Researcher: Which surface of the target does the binder cover? The target is a DNA-binding protein from Bacillota, possibly a single domain of it, and the binder is an 84-residue minibinder.

Target: MDKRTVFPKGLAQPALRALEGAGLRSLEDLKGISEKDLMALHGIGKRAIETLKAAMEEKGLSFKADS

Starting binder: NSKKLSFDNLKEIIEAAMEEVGDATEENVDAYTKEVEKLIKKKGAKALTEKGFVKALMKVLKDYLGYDEKDLKKVQKKVKRLLQ

Co-folded model of the target and the binder:
């Protein structure tokens, strides 16, 4: 029942602020944004992208298509 | 209040500096320390100077962690005070 996934630990404050500012509160919410748009958020650095992509893949979730 | 820079106290210095921007969790400090140590070890003993450490830390915070110029400036000032 409780299948919501929280963001993985280890995200830096700039990344956490960027996700909150975009209204993204969980890995499930990342299904509504493309990787391109996520990378464009101010404060999303290389570690954040790699960490979130790995967490999404581990949970079988996918980002939105870029088209 | 001065601290001498050494590999033995890099984590403590980074933790104190990251408190300025609210990123001093154990997981973050561990990850940041490892990335900084990698850069310093590649540059050899001279990279363990204040300038070398500050340069490595700023590069990790900017390129790897996405810190903006405002946050970088806060951390840089704190580190320099800690190392005096």
């Amino acid at each position: 029942m409780d299948k919501r996934t929280v963001f993985p630990k280890g995200l830096a404050q700039p990344a956490l602020r960027a996700l909150e500012g975009a209204g993204l509160r969980s890995l499930e919410d990342l299904k509504g944004i493309s990787e391109k748009d996520l990378m464009a958020l101010h404060g999303i650095g290389k570690r954040a992208i790699e960490t979130l992509k790995a967490a999404m893949e581990e949970k079988g979730l996918s980002f939105k298509a870029d088209s | 209040n001065s601290k001498k820079l050494s590999f033995d106290n890099l984590k403590e210095i980074i933790e104190a500096a990251m408190e300025e921007v609210g990123d001093a969790t154990e997981e973050n400090v561990d990850a940041y320390t490892k990335e900084v140590e990698k850069l310093i070890k590649k540059k050899g003993a001279k990279a363990l100077t204040e300038k070398g450490f500050v340069k490595a830390l700023m590069k990790v915070l900017k390129d790897y962690l996405g810190y903006d110029e405002k946050d970088l400036k806060k951390v840089q000032k704190k580190v320099k005070r800690l190392l005096q």

Modeller: It covers two patches rich in basic side chains, one from target K9 to R17, the other around K46 and R47. Binder G22, D23, E27, Y67 and D71 meet the first, Y64 meets the second, and L65 spans both. The structures and outcomes here all come from computation, not measurement.

Researcher: Should the D63I/Y67N mutant bind worse than the starting design, our baseline?

Modeller: Yes, it is predicted to bind worse. Binder D63, in helix 3, only grazes target K46, while loop residue Y67 rests against target P14. The mutant has no reliable placement. Aromatic rings pair well with proline, so losing that ring may matter, though both edits could contribute.

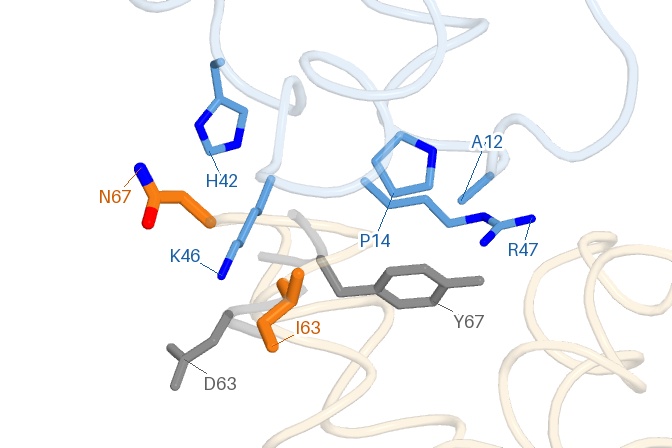
D63I/Y67N laid onto the baseline pose near target P14 and K46, with old side chains gray, new ones orange and target residues blue. These views use one predicted model apiece and draw its polar contacts as dashes; the text goes by what most predictions agree on, which may be fewer bonds.

Researcher: What consequence does D63S/L65V have?

Modeller: Predicted binding becomes weaker. Binder L65, in helix 3, lies against target A12 and R47. Valine is shorter and, like serine at 63, less suited to a helix, which might disturb this segment. The mutant's position is too uncertain to tell.

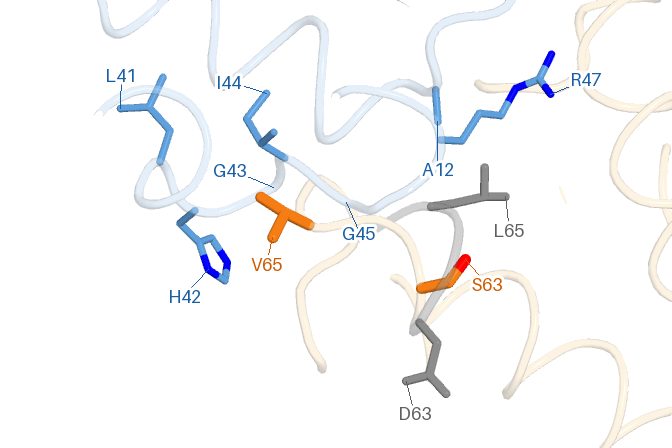
D63S/L65V superimposed on the baseline pose, beside target A12, H42 and R47.

Researcher: Could D23E/G66A weaken the interaction?

Modeller: Yes, it likely weakens it, according to the prediction. Binder loop residue D23 touches target A12 and Q13 and hydrogen-bonds to the Q13 backbone. Binder G66 skims target P14, G43 and G45, where an added methyl might crowd the loop. No dependable pose emerges to check that.

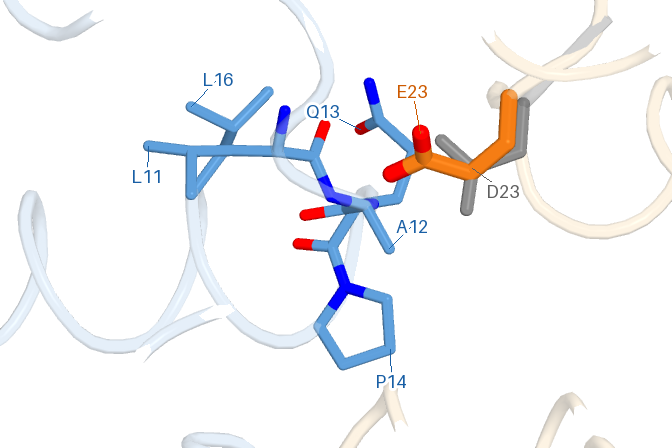
D23E overlaid on the baseline pose, near target A12, Q13 and P14.

Researcher: Hypothetically, would D23E/L65A make binding worse or better?

Modeller: Better, as modelled, and it becomes the baseline. Binder E23 retains the hydrogen bond and packing with target Q13, while A65 gives up leucine's contacts and only brushes target P14 and G43. Binder N28 and Y32 now hydrogen-bond to target R47, with Y32 also lying against it, although binder D71 loses its salt bridge to target R17. The smaller alanine may let helix 2 reach the arginine. Since D23E appears in both mutants, G66A looks the likelier cause of the previous loss.

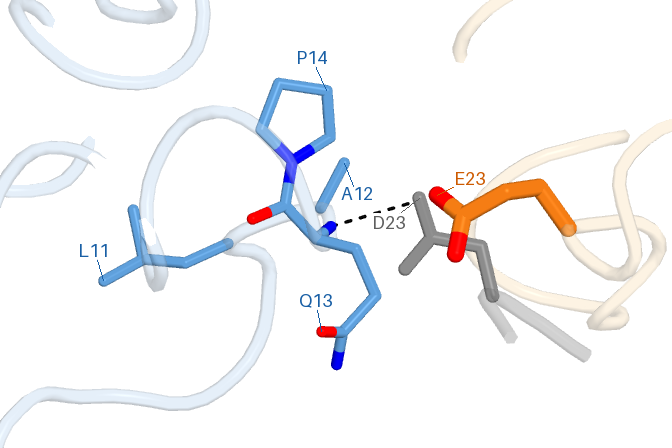
D23E beside target A12, Q13 and P14.

Researcher: Would N28E/A31I hurt how the binder sticks?

Modeller: Yes, it's predicted to hurt badly. Both sit in binder helix 2, where N28 hydrogen-bonds to target R47 and A31 just reaches it. Glutamate could in principle pair with arginine, but its length or isoleucine's bulk may not fit. The complex becomes too uncertain to say which.

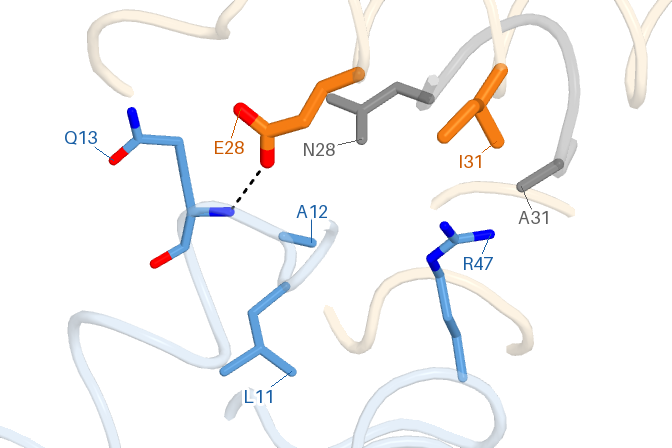
N28E/A31I with target A12, Q13 and R47.

Researcher: Should Y32L/Y64L bind worse than the baseline?

Modeller: Yes, far worse in the prediction, with no settled pose. Binder Y32 hydrogen-bonds to and leans on target R47. Binder Y64, in helix 3, lies along target K46 and R47 and bonds with them backbone to backbone. Leucines preserve the backbone groups but lack the rings and hydroxyls that probably suit these long basic side chains.

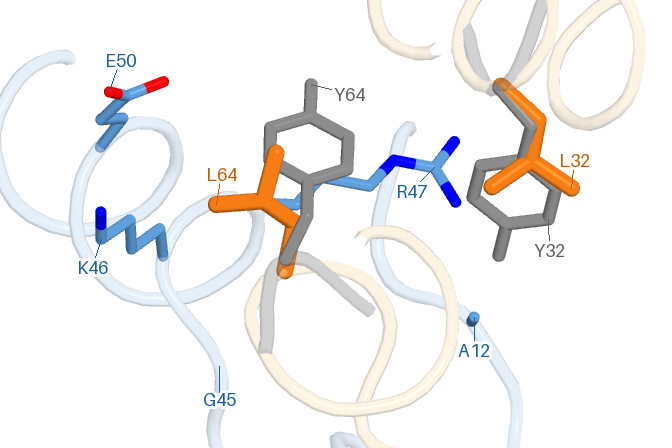
Y32L/Y64L placed on the baseline pose, near target K46, R47 and E50.

Researcher: What does A31W/Y64W do to binding?

Modeller: Computed binding becomes much weaker. Position 64 stays aromatic, but both edits add bulk beside target R47, which binder A31 hardly touches and Y64 already covers. Crowding is plausible, though the new contacts can't be read reliably.

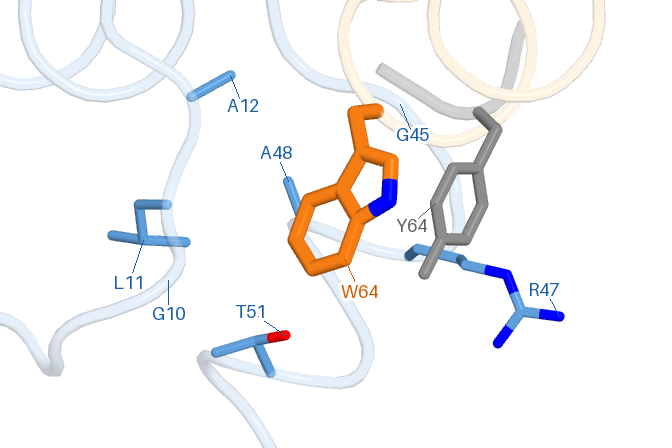
Y64W near target G45, R47 and T51.

Researcher: Could T25Y/D71W weaken the interaction?

Modeller: Unlikely; it is predicted to strengthen it, so both edits carry forward. Binder loop residue T25 has no lasting contact, whereas Y25 lies over target K9 and G10. In helix 4, D71 only grazes target R17, whereas W71 settles against target Q13 and P14. Broad rings probably suit the exposed glycine and proline. Binder N28 also gains a hydrogen bond to the target G10 backbone, and Y64 gains packing and a hydrogen bond with target E50, while Y32 loses its hold on target R47.

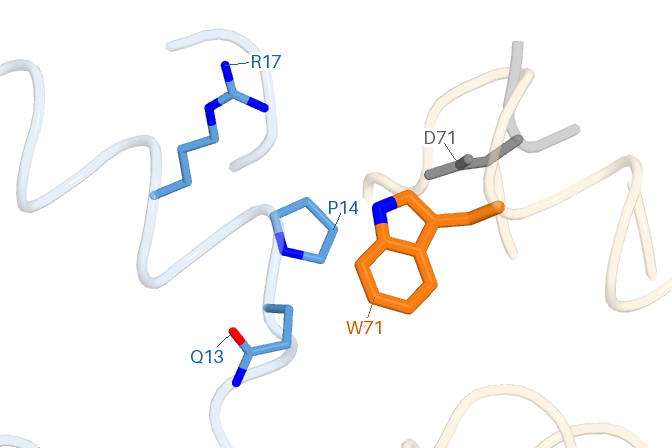
D71W beside target Q13, P14 and R17.

Researcher: Would G66N/W71I make it worse or better?

Modeller: Much worse, by prediction, and the binder finds no convincing placement. Isoleucine removes the broad ring covering target Q13 and P14. Asparagine adds a side chain where binder G66 passes target P14, G43 and G45. Both substitutions for that glycine accompany losses, suggesting little room, but neither occurs alone.

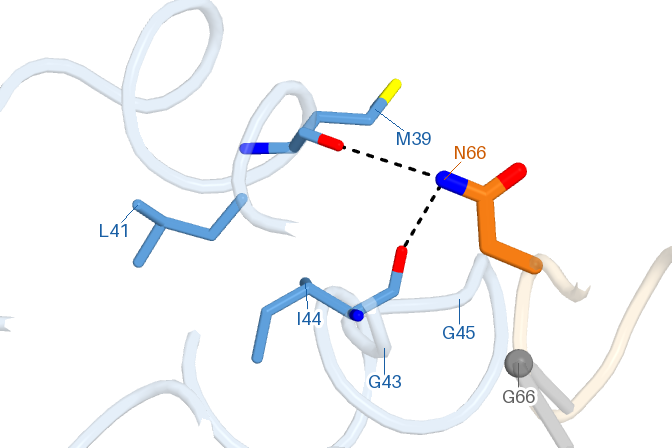
G66N near target L41, G43 and G45.

Researcher: Would K74P/K80L hurt binding?

Modeller: No, it should actually help, as modelled, and it becomes the baseline. Neither helix 4 position has a persistent target contact, before or after. The only new feature puts binder K70 near target R17, a normally unfavorable meeting of like charges, so the contacts don't explain the gain. Shedding positive charge might help against this basic surface, or proline might reshape the helix.

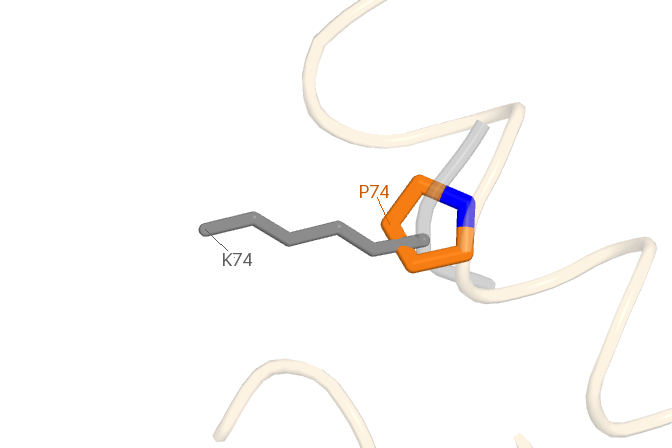
K74P, with no target residue close enough to be drawn.

Researcher: Should Y25E/Y64P bind worse than this baseline?

Modeller: Yes, it's expected to be far worse, with no trustworthy pose. Glutamate offers target K9 an opposite charge but removes the ring over K9 and G10. Proline removes the tyrosine contacts with target K46, R47 and E50, and may distort the binder backbone that bonds there.

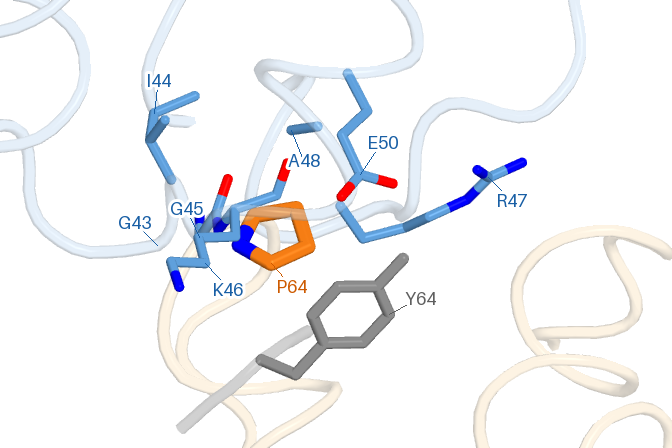
Y64P mapped onto the baseline pose, beside target K46, R47 and E50.

Researcher: What follows from N28Y/Y64W?

Modeller: Predicted binding weakens sharply, and the placement becomes unclear. Binder N28 links the target G10 backbone and R47 through hydrogen bonds, which a bulky tyrosine is unlikely to reproduce. Tryptophan at 64 also lacks the hydroxyl that presumably bonds to target E50.

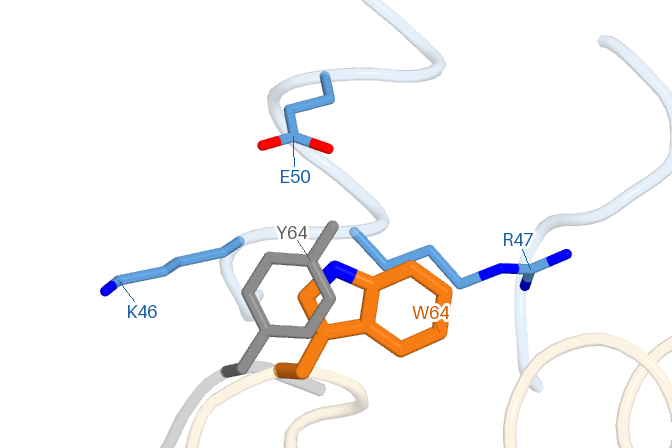
Y64W with target K46, R47 and E50.

Researcher: Could Y25I/W71D weaken the interaction?

Modeller: Yes, the prediction is that it does. Binder I25 still touches target G10 but loses K9. Binder D71 makes a salt bridge with target R17 in place of tryptophan's packing on Q13 and P14. That suggests the two rings together are worth more than the charge pair.

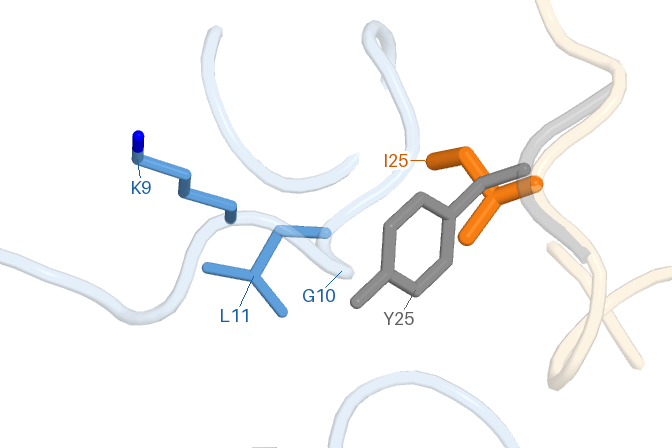
Y25I beside target K9, G10 and L11.

Researcher: Is E23Y/Y25H worse or better?

Modeller: Far worse, as computed, with the binder's position unresolved. Tyrosine removes the binder E23 carboxylate, a good hydrogen-bond acceptor for the target Q13 backbone. Histidine offers a smaller, more polar ring to target K9 and G10. Either could loosen this loop's hold.

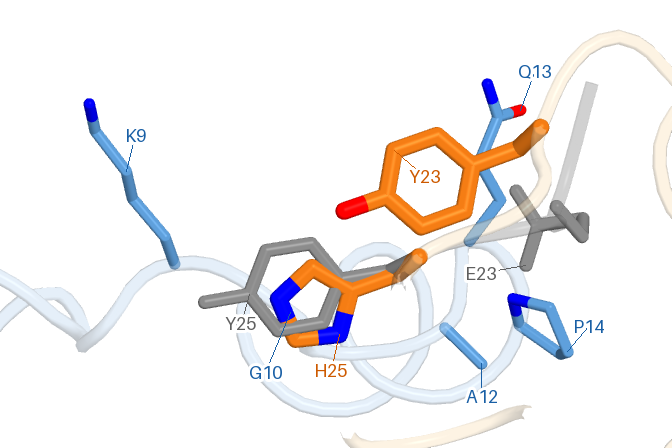
E23Y/Y25H laid onto the baseline pose, near target K9, G10 and Q13.

Researcher: Would A31E/Y64N hurt?

Modeller: Yes, it's predicted to hurt greatly, leaving no clear pose. Binder A31 now sits against target R47, and glutamate may be too large there despite its complementary charge. Asparagine at 64 can hydrogen-bond, but probably cannot cover target K46 and R47 while reaching E50.

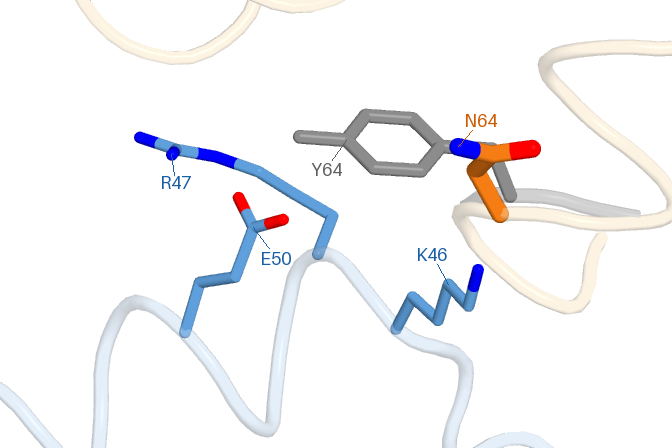
Y64N superimposed on the baseline pose, with target K46, R47 and E50.

Researcher: Should Y64F/Y67N bind worse than the baseline?

Modeller: Yes, far worse in the model, without a reliable arrangement. Phenylalanine keeps the ring but drops the hydroxyl suited to target E50. Asparagine removes the binder Y67 ring, which now covers target A12 and P14. Their shares of the loss can't be separated.

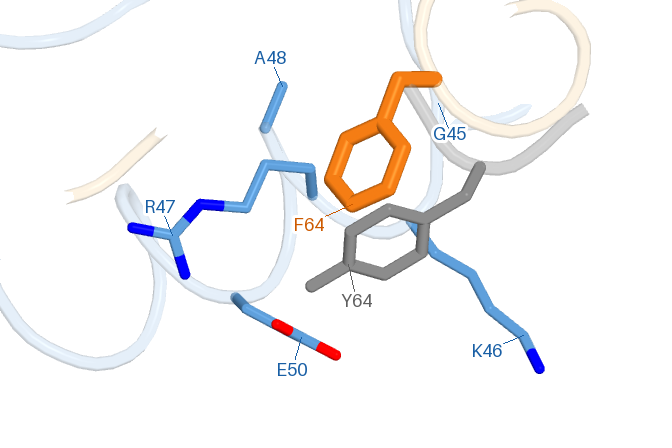
Y64F overlaid on the baseline pose, near target K46, R47 and E50.

Researcher: What effect does Y32E/Y64F have?

Modeller: Expected binding becomes much weaker, and the pose is uncertain. Binder Y32 only brushes target R47 in this baseline, which points toward the missing hydroxyl at 64. However, glutamate at 32 could also unsettle the binder's own fold.

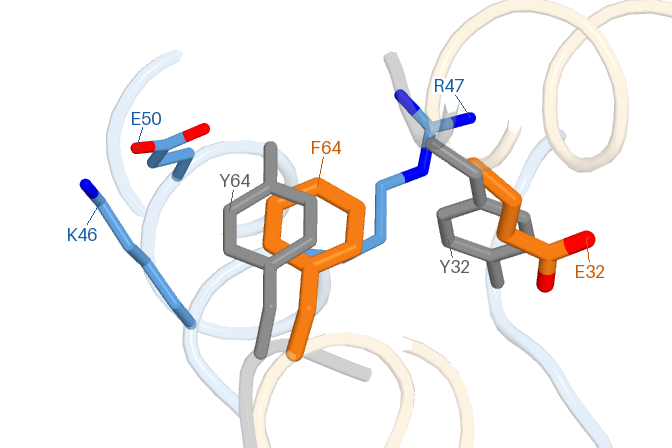
Y32E/Y64F near target K46, R47 and E50.

Researcher: Which design comes out best overall?

Modeller: The one carrying D23E/T25Y/L65A/D71W/K74P/K80L. It is predicted to bind far better than the starting design, with a confidently modelled interface.

Final binder: NSKKLSFDNLKEIIEAAMEEVGEAYEENVDAYTKEVEKLIKKKGAKALTEKGFVKALMKVLKDYAGYDEKWLKPVQKKVLRLLQ

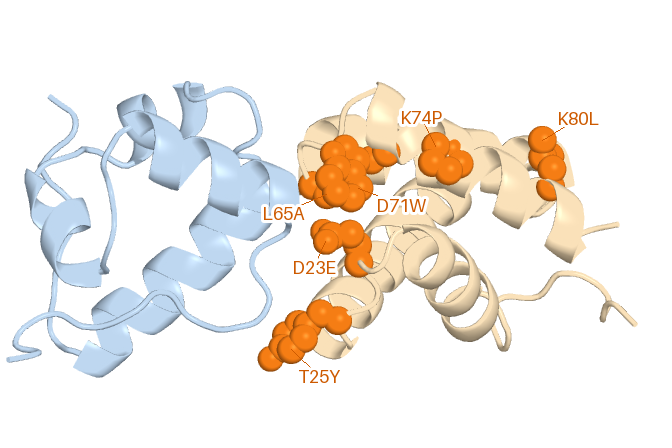
The whole final complex, with the target pale blue, the binder pale orange and side chains that differ from the start as orange spheres.

Researcher: What does this target want from a binder?

Modeller: The predictions favor aromatic cover anchored by hydrogen bonds. Binder Y25 covers target K9 and G10, Y67 covers A12 and P14, and W71 covers Q13 and P14. Binder Y64 supplies backbone bonds and a ring for target K46 and R47, plus a hydrogen bond to E50; every mutant replacing it fares far worse. An acid at binder 23 suits the target Q13 backbone, and a compact amide at 28 bridges target G10 and R47. Binder 31, 65 and 66 appear best kept small.

The predictions argue against adding bulk around target R47, or trading rings for acids simply because the surface is basic. Every edit here comes with a partner, so these preferences for individual positions remain inferences.